# Reshaping a minibinder against a Crenobacter H-NS protein

The surface this binder covers is a largely helical stretch of an H-NS histone family protein from Crenobacter. It begins with lysines and glutamates, passes through a nonpolar patch of isoleucines and alanines, and turns through a short loop into another helical segment. The 88-residue minibinder lays two helices against it. All structures and outcomes here are computed predictions of the interface, not measurements.

Target sequence: MGKTMSEVIIDTNTASVAEIEAAIEKLTAALEGKKESAKREAAEKILEIARAAGLTVNVEGLKQAASGKGSRGPVAAKYRDASGNEWTGRGRKPRWVEEYLAAGGNLETIEIK

Starting binder sequence: SDDDEEEEERLFIELIKIISELLNIIAEQREAGNETPEQIEENIILLKIAIEILEIMMKRLEGRNPELYDRAERLRRRIVNLLREIAS

Computed backbone of the complex, before any changes:
Amino acid sequence: MGKTMSEVIIDTNTASVAEIEAAIEKLTAALEGKKESAKREAAEKILEIARAAGLTVNVEGLKQAASGKGSRGPVAAKYRDASGNEWTGRGRKPRWVEEYLAAGGNLETIEIK
Amino acid sequence: SDDDEEEEERLFIELIKIISELLNIIAEQREAGNETPEQIEENIILLKIAIEILEIMMKRLEGRNPELYDRAERLRRRIVNLLREIAS
């Protein structure tokens, strides 16, 4: 009888240290994602309220921090896949890039020359 | 006018609240010890902008609303101290 998830059949009442460590890593990553979203929201609120109060502040730096983009204008994309997804090569890898690499893909193959 | 000053001070109170929230999030990230270099750089930018806002706020409050001035000053000092720790 074939089982598609034989490692899942291992006694789940007695999770291995490795399984517990993997769960901790996953939850830690999710928590960090929530913190990043909260920072972006706070930065956006600060911009809105500062403008309403007539404060002259470094808007460029705040927009950069809130969006994760560089200075003036958009940075040209460095990578593009067959579906038209693009990535500048800067910052956090998009999900499509992570999945491409996990499937054994090579960034040089999708690099825009 | 008195109405404009009251509205300005209400906005300043809200800014102090949000900047405090931002500072708490950044401090929690640093305490957890799992910051990426990109997060550290971004956090420094955010903290420096918050200082600039607080300094402008303090200038406008000078000679009026000393309680709010002191709140902004204490928050600014907390941010400066955190920047020193990050830079060390």

The binder's first helix runs along the target from K35 to L55. Its second helix meets target E36 and K39 at one end and the loop around target G54 at the other, passing target L62 and A65 in between. Every change is made in the binder, and each mutant is built on, and compared with, the best design so far.

## Along the two binder helices

With I19V, the complex is predicted to be about as tightly bound as before. Binder I19, on the first helix, rests against target I46, and valine keeps that contact despite being a carbon shorter. Binder I56 also comes to lie against target L55, with no evident benefit. The change is not kept.

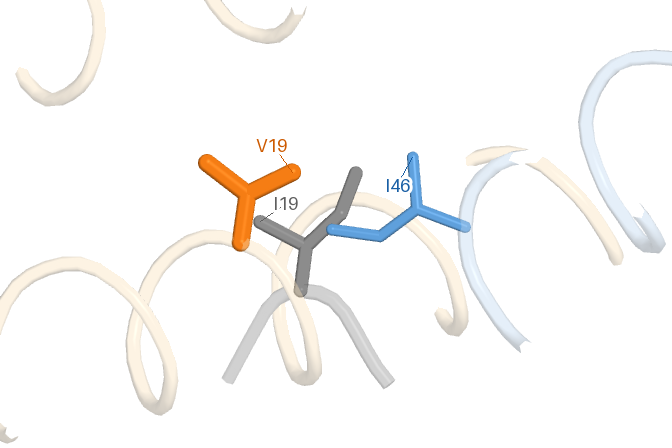
I19V beside target I46, with the old side chain in gray, the new one in orange and the target in blue. Here and below, any dashes link polar atoms that lie close in one sampled model; some don't hold up in repeat predictions, and the text doesn't count them.

The I25A and E42D mutant looks like a step backward in the prediction. Binder I25 lies against target K35, A38 and K39, while E42, on the second helix, sits near the like charge of target E36. The mutant has no reliable docked position, so its contacts cannot be read. Alanine plausibly covers less of the lysines' hydrocarbon stems, and aspartate keeps the negative charge, but the two effects cannot be separated.

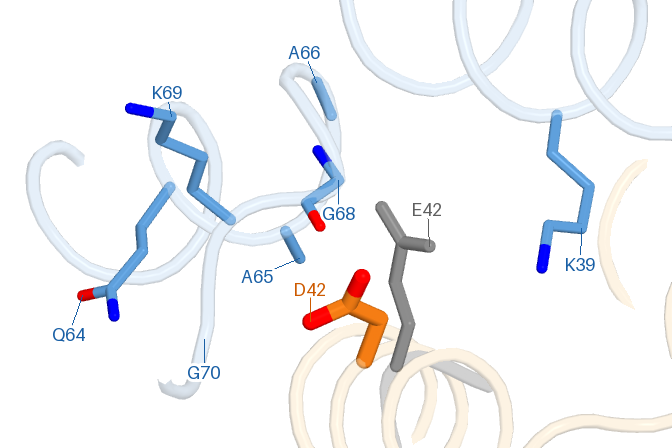
E42D, shown with target K39 and the stretch from Q64 to G70.

If E52L and R60K are made, the binder is expected to bind the target less well. Binder E52 only grazes target T56, V57 and N58. Binder R60 rests on target L55 and hydrogen-bonds to the backbone of A53 and G54. Lysine keeps the charge but lacks arginine's broad, forked group of hydrogen-bond donors. That may matter, though E52L comes with it and the mutant's placement is uncertain.

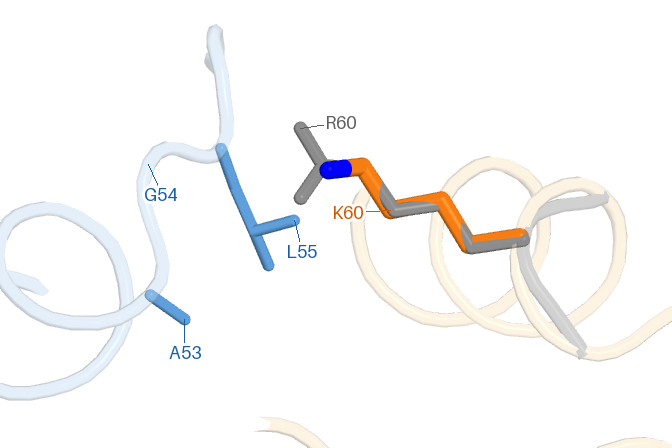
R60K near target A53, G54 and L55, with the mutant laid onto the earlier design's pose.

I18L with E52L, compared with the best design so far, is predicted to reduce affinity. Binder I18 nestles among target A42, K45 and I46, and leucine offers the same volume with different branching. No trustworthy complex emerges to show how it fits. E52L is shared with the previous mutant, but it is not tested alone and cannot be singled out.

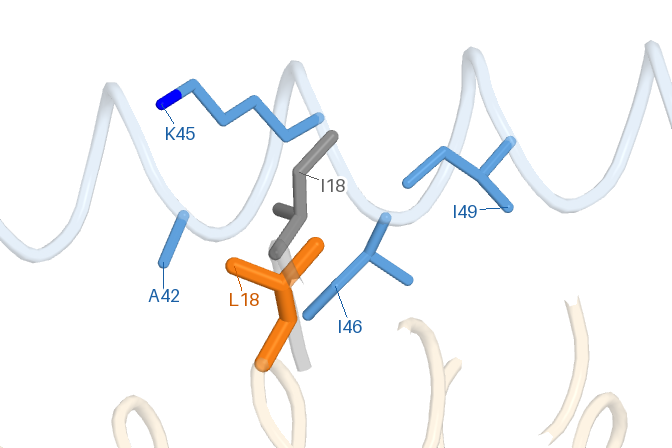
I18L among target A42, K45, I46 and I49.

With N43Y, the modelled complex seems more loosely bound. Binder N43, on the second helix, hydrogen-bonds to target K39. Tyrosine puts a large ring in place of a compact amide and probably cannot offer an acceptor at the same spot, although the mutant docks too uncertainly to confirm this. The starting design remains the best so far.

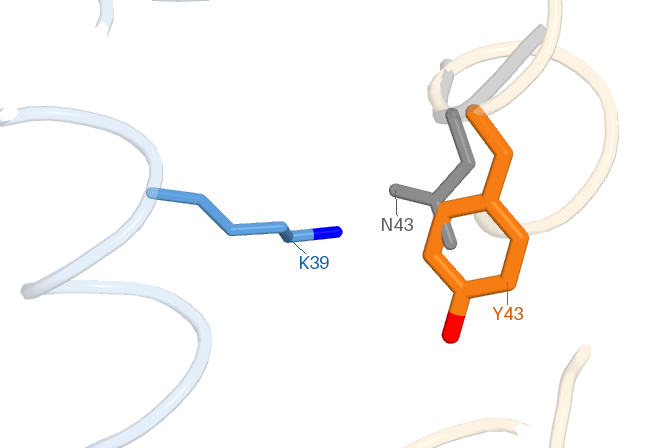
N43Y and target K39, with the mutant laid onto the earlier design's pose.

## The nonpolar patch and its rim

Honestly, the I53V mutant looks like a large improvement in predicted binding. Binder I53, on the second helix, presses on target V57, whereas valine only brushes target I46, A50, L55 and V57. Binder I56 gains a contact with target L55, but that also happens with I19V, so the contacts do not explain the size of the gain. Perhaps the smaller side chain lets the surfaces settle together more comfortably. I53V is carried forward.

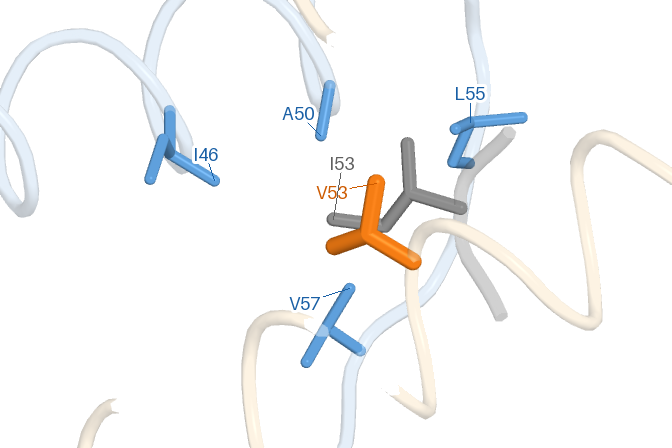
I53V facing target I46, A50, L55 and V57.

If E14D and Q39H are made, the binder is expected to bind about equally well. Binder E14 leans on target I49, which the shorter aspartate hardly reaches. Binder Q39 touches and hydrogen-bonds to target E36, while histidine only skims it. These contacts appear dispensable, at least in this pairing. Neither change is kept.

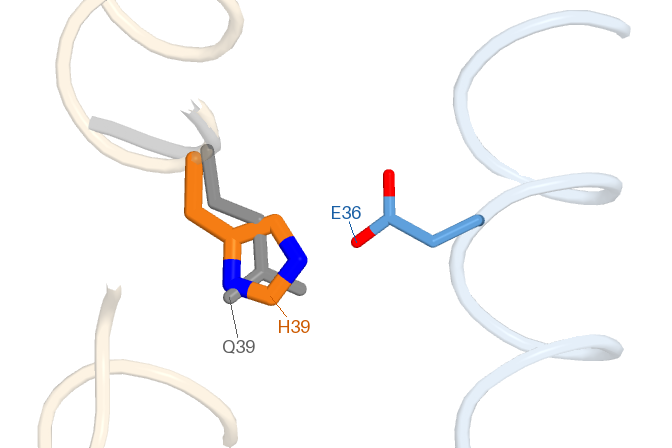
Q39H beside target E36, with the old binder laid onto the new pose.

L15N with V53I is predicted to reduce affinity relative to the best design so far. Binder L15 lies against target I46 and I49, and asparagine retains only I49. The binder shifts, and the restored isoleucine at 53 now presses on target I46, I49 and A50. Its second helix gains contacts with target A43, I46 and L62, but binder L11 loses target I49, A52 and A53. Both a polar amide on a nonpolar patch and the reversal of a helpful change could contribute.

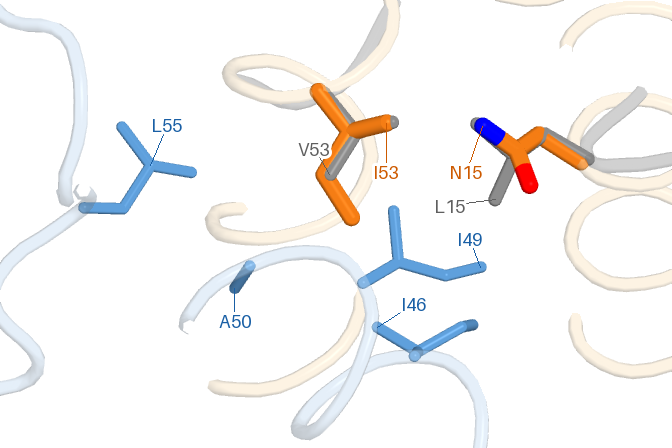
V53I and L15N near target I46, I49, A50 and L55, with the old binder laid onto the new pose.

With L15F and I18T, the predicted complex seems far more loosely bound. Both binder positions normally help cover target I46, and the mutant finds no dependable placement. Phenylalanine may be too bulky for its space, while threonine removes nonpolar surface and adds a hydroxyl. Either could upset a close fit.

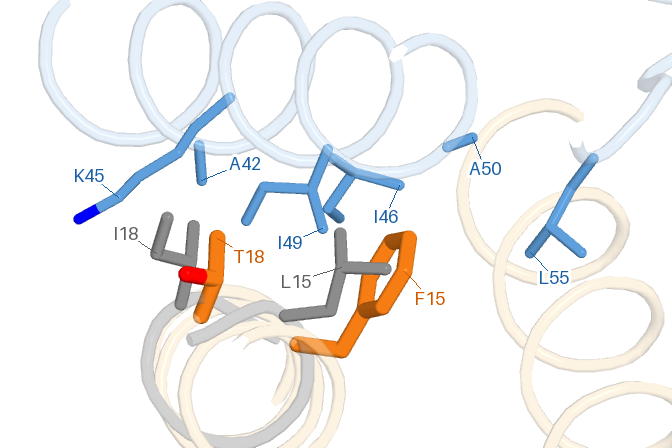
L15F and I18T against the target surface from A42 to L55, including I46 and I49.

## The target helices around L62 and K39

The I45Y mutant looks like a wash in the prediction. Binder I45, on the second helix, touches target K63 and A66, and tyrosine extends that reach to V59 and L62. Binder I44 gains target A66 and binder K48 gains A65, while binder Q39 no longer lies against target E36. The ring evidently has room, but broader contact does not guarantee stronger predicted binding. The change is set aside.

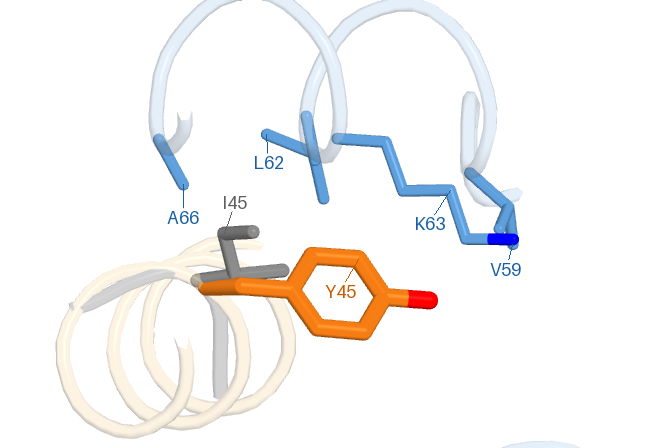
I45Y near target V59, L62, K63 and A66, with the old binder laid onto the new pose.

If K48P is made, the binder is expected to bind far worse. Binder K48 has only glancing contact with target L62, A65 and A66, yet the mutant cannot be placed with confidence. The likely cause is the backbone: proline lacks the amide hydrogen a helix needs, and here it falls in the middle of the second helix.

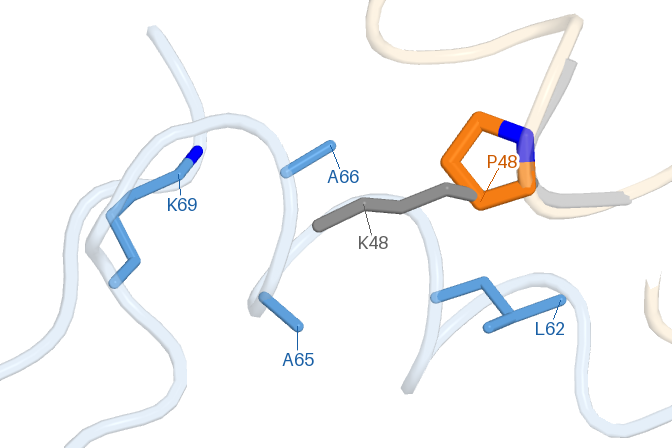
K48P opposite target L62, A65, A66 and K69.

L22I, compared with the best design so far, is predicted to reduce affinity sharply. Binder L22, on the first helix, rests on target K39 and A42, but isoleucine keeps only A42. Binder I25 also loses target A38, and binder Q29 stops lying against target K39, though it gains a hydrogen bond to target E32. Isoleucine branches closer to the backbone than leucine, and that shape seems to loosen the packing around the lysine.

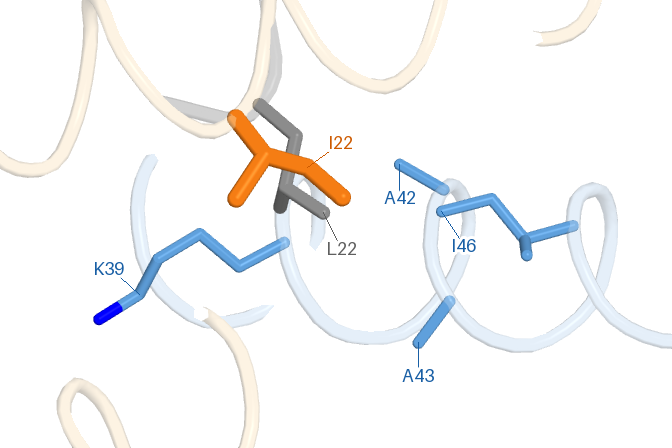
L22I among target K39, A42, A43 and I46.

With N34H and I45V, the modelled complex seems just as tightly bound. Binder N34, in the loop between the helices, scarcely meets target E32, and histidine makes no consistent contact. Valine at 45 keeps isoleucine's contacts with target K63 and A66, so this position appears to tolerate a range of sizes. Neither change is kept.

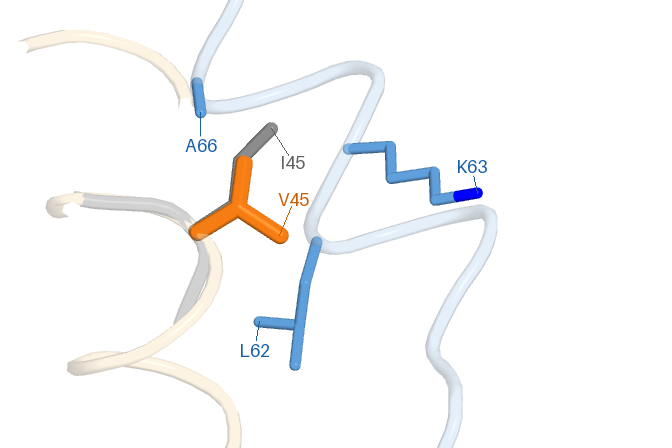
I45V near target L62, K63 and A66, with the old binder laid onto the new pose.

## The target loop and the surfaces flanking it

Honestly, the E14D and R60A mutant looks like a large step backward in predicted binding. Aspartate at 14 again only grazes target I49. Alanine at 60 has no lasting contact, giving up arginine's hold on target L55 and its hydrogen bonds to the backbone of A53 and G54. Since E14D is tolerated alongside Q39H, R60A is the likelier cause. Arginine probably suits this site because it can reach carbonyl oxygens left exposed where the target helix ends.

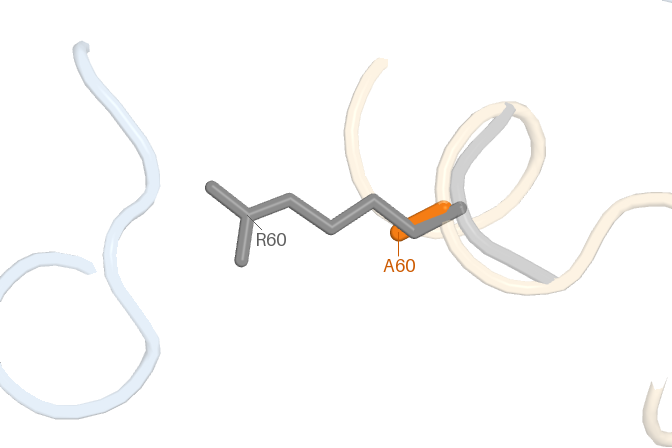
R60A, with the old binder laid onto the new pose and no target residue close enough to be drawn.

If I25D and R60H are made, the binder is expected to bind much worse. Aspartate might seem a good partner for target K35 and K39, but it removes the nonpolar surface that binder I25 offers their stems. Histidine at 60 is shorter than arginine and usually uncharged, so it may miss the target backbone. With no convincing arrangement for the complex, both explanations remain tentative.

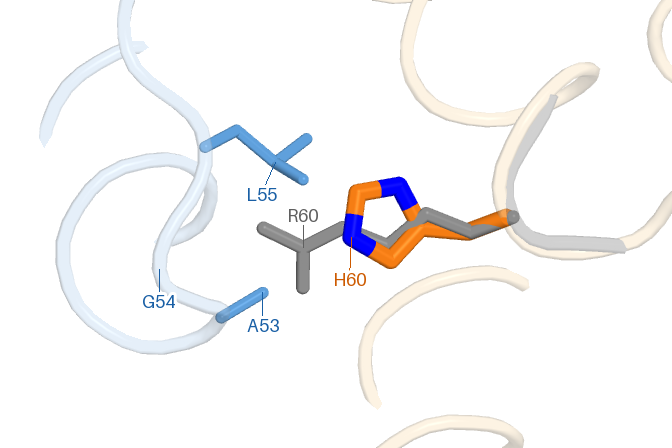
R60H near target A53, G54 and L55, with the mutant laid onto the earlier design's pose.

E14Y with I19Y is predicted to lower affinity greatly. Binder E14 and I19 touch target I49 and I46, respectively, and the mutant has no well-defined binding position. Both sites have tolerated shorter side chains, so crowding by one or both rings is a reasonable guess. The I53V design remains the best so far.

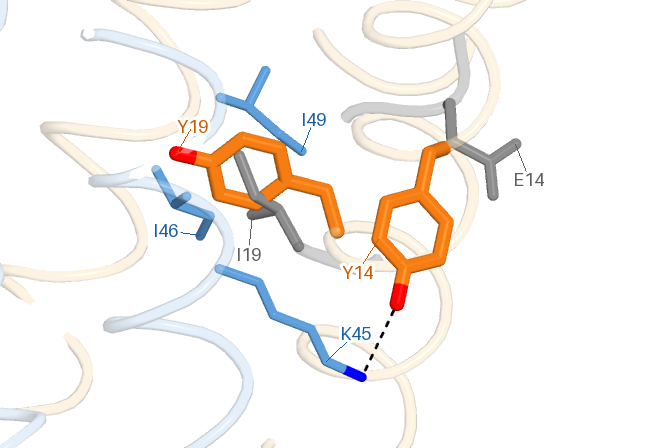
E14Y and I19Y beside target K45, I46 and I49.

With L11M and I56Q, the predicted complex seems more tightly bound. On the first helix, the flexible methionine keeps leucine's contacts with target I49, A52 and A53. On the second, glutamine still rests on target L55 as isoleucine does, but also touches T56 and hydrogen-bonds to its backbone. An amide suits a loop with exposed backbone groups, so this bond may explain the gain, though neither change is tested alone. Both are carried forward.

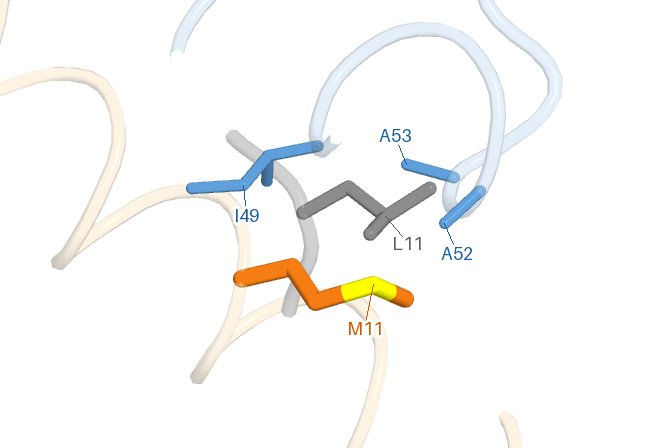
L11M against target I49, A52 and A53.

The I45Y and I49L mutant looks like an improvement in the prediction. Tyrosine at 45 trades target A66 for V59 and L62 while keeping K63. Binder I49 touches target V59 and L62, whereas leucine keeps L62 and reaches target I46 and L47. Binder E28 gains a salt bridge to target K35, binder I44 and K48 meet target A66 and A65, respectively, and binder E52 loses target V57. I45Y alone is neutral on an earlier design, so the benefit may come from leucine's fit or from the changes acting together. Both are kept.

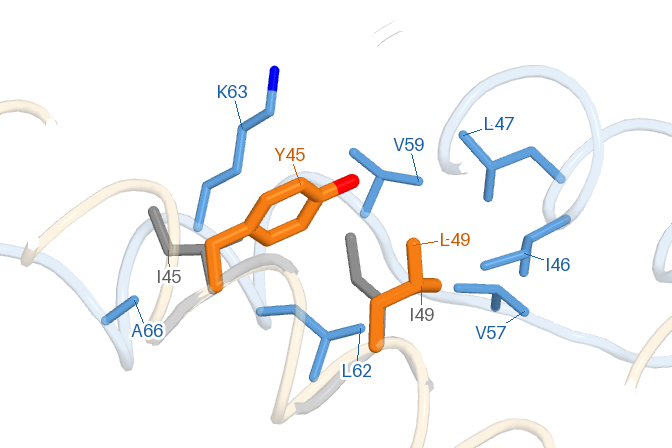
I49L and I45Y facing target I46, L47, V57, V59, L62, K63 and A66.

## What this target wants from a binder

The best design overall combines L11M, I45Y, I49L, I53V and I56Q. It has a confidently modelled interface and is predicted to bind far better than the starting design.

Final binder sequence: SDDDEEEEERMFIELIKIISELLNIIAEQREAGNETPEQIEENIYLLKLAIEVLEQMMKRLEGRNPELYDRAERLRRRIVNLLREIAS

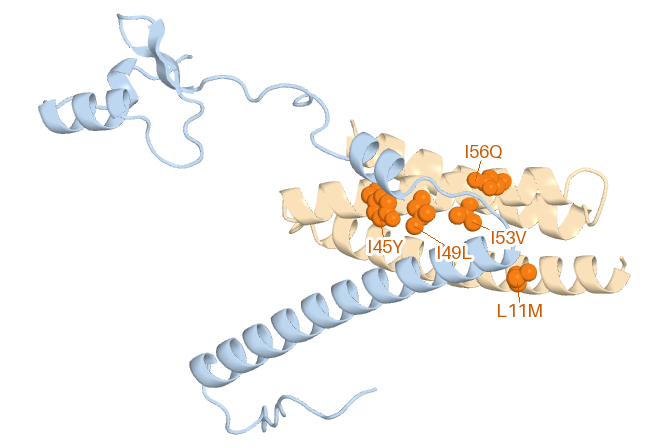
The whole final complex, with the target in pale blue, the binder in pale orange and the side chains that differ from the start as orange spheres.

The predictions favor a closely fitted nonpolar stripe on the binder's first helix, with M11, L15, I18, I19, L22 and I25 covering the target from K35 to A53. Shape matters most clearly at 22, where leucine is preferred to isoleucine, while 19 also accepts valine. On the second helix, they favor the small V53, which brings the clearest gain, and Y45 together with L49 against the surface around target L62.

At the edges, they favor polar side chains that reach specific partners: binder N43 for target K39, R60 for the backbone of target A53 and G54, and Q56, adopted together with M11, for the backbone of target T56. Binder positions 14, 34, 39 and 45 appear more forgiving.

The predictions argue against proline within the second helix and tyrosine at 43. Less firmly, because the evidence comes from paired changes, they argue against replacing R60 and against putting aromatic rings or small polar side chains into the first helix's nonpolar stripe.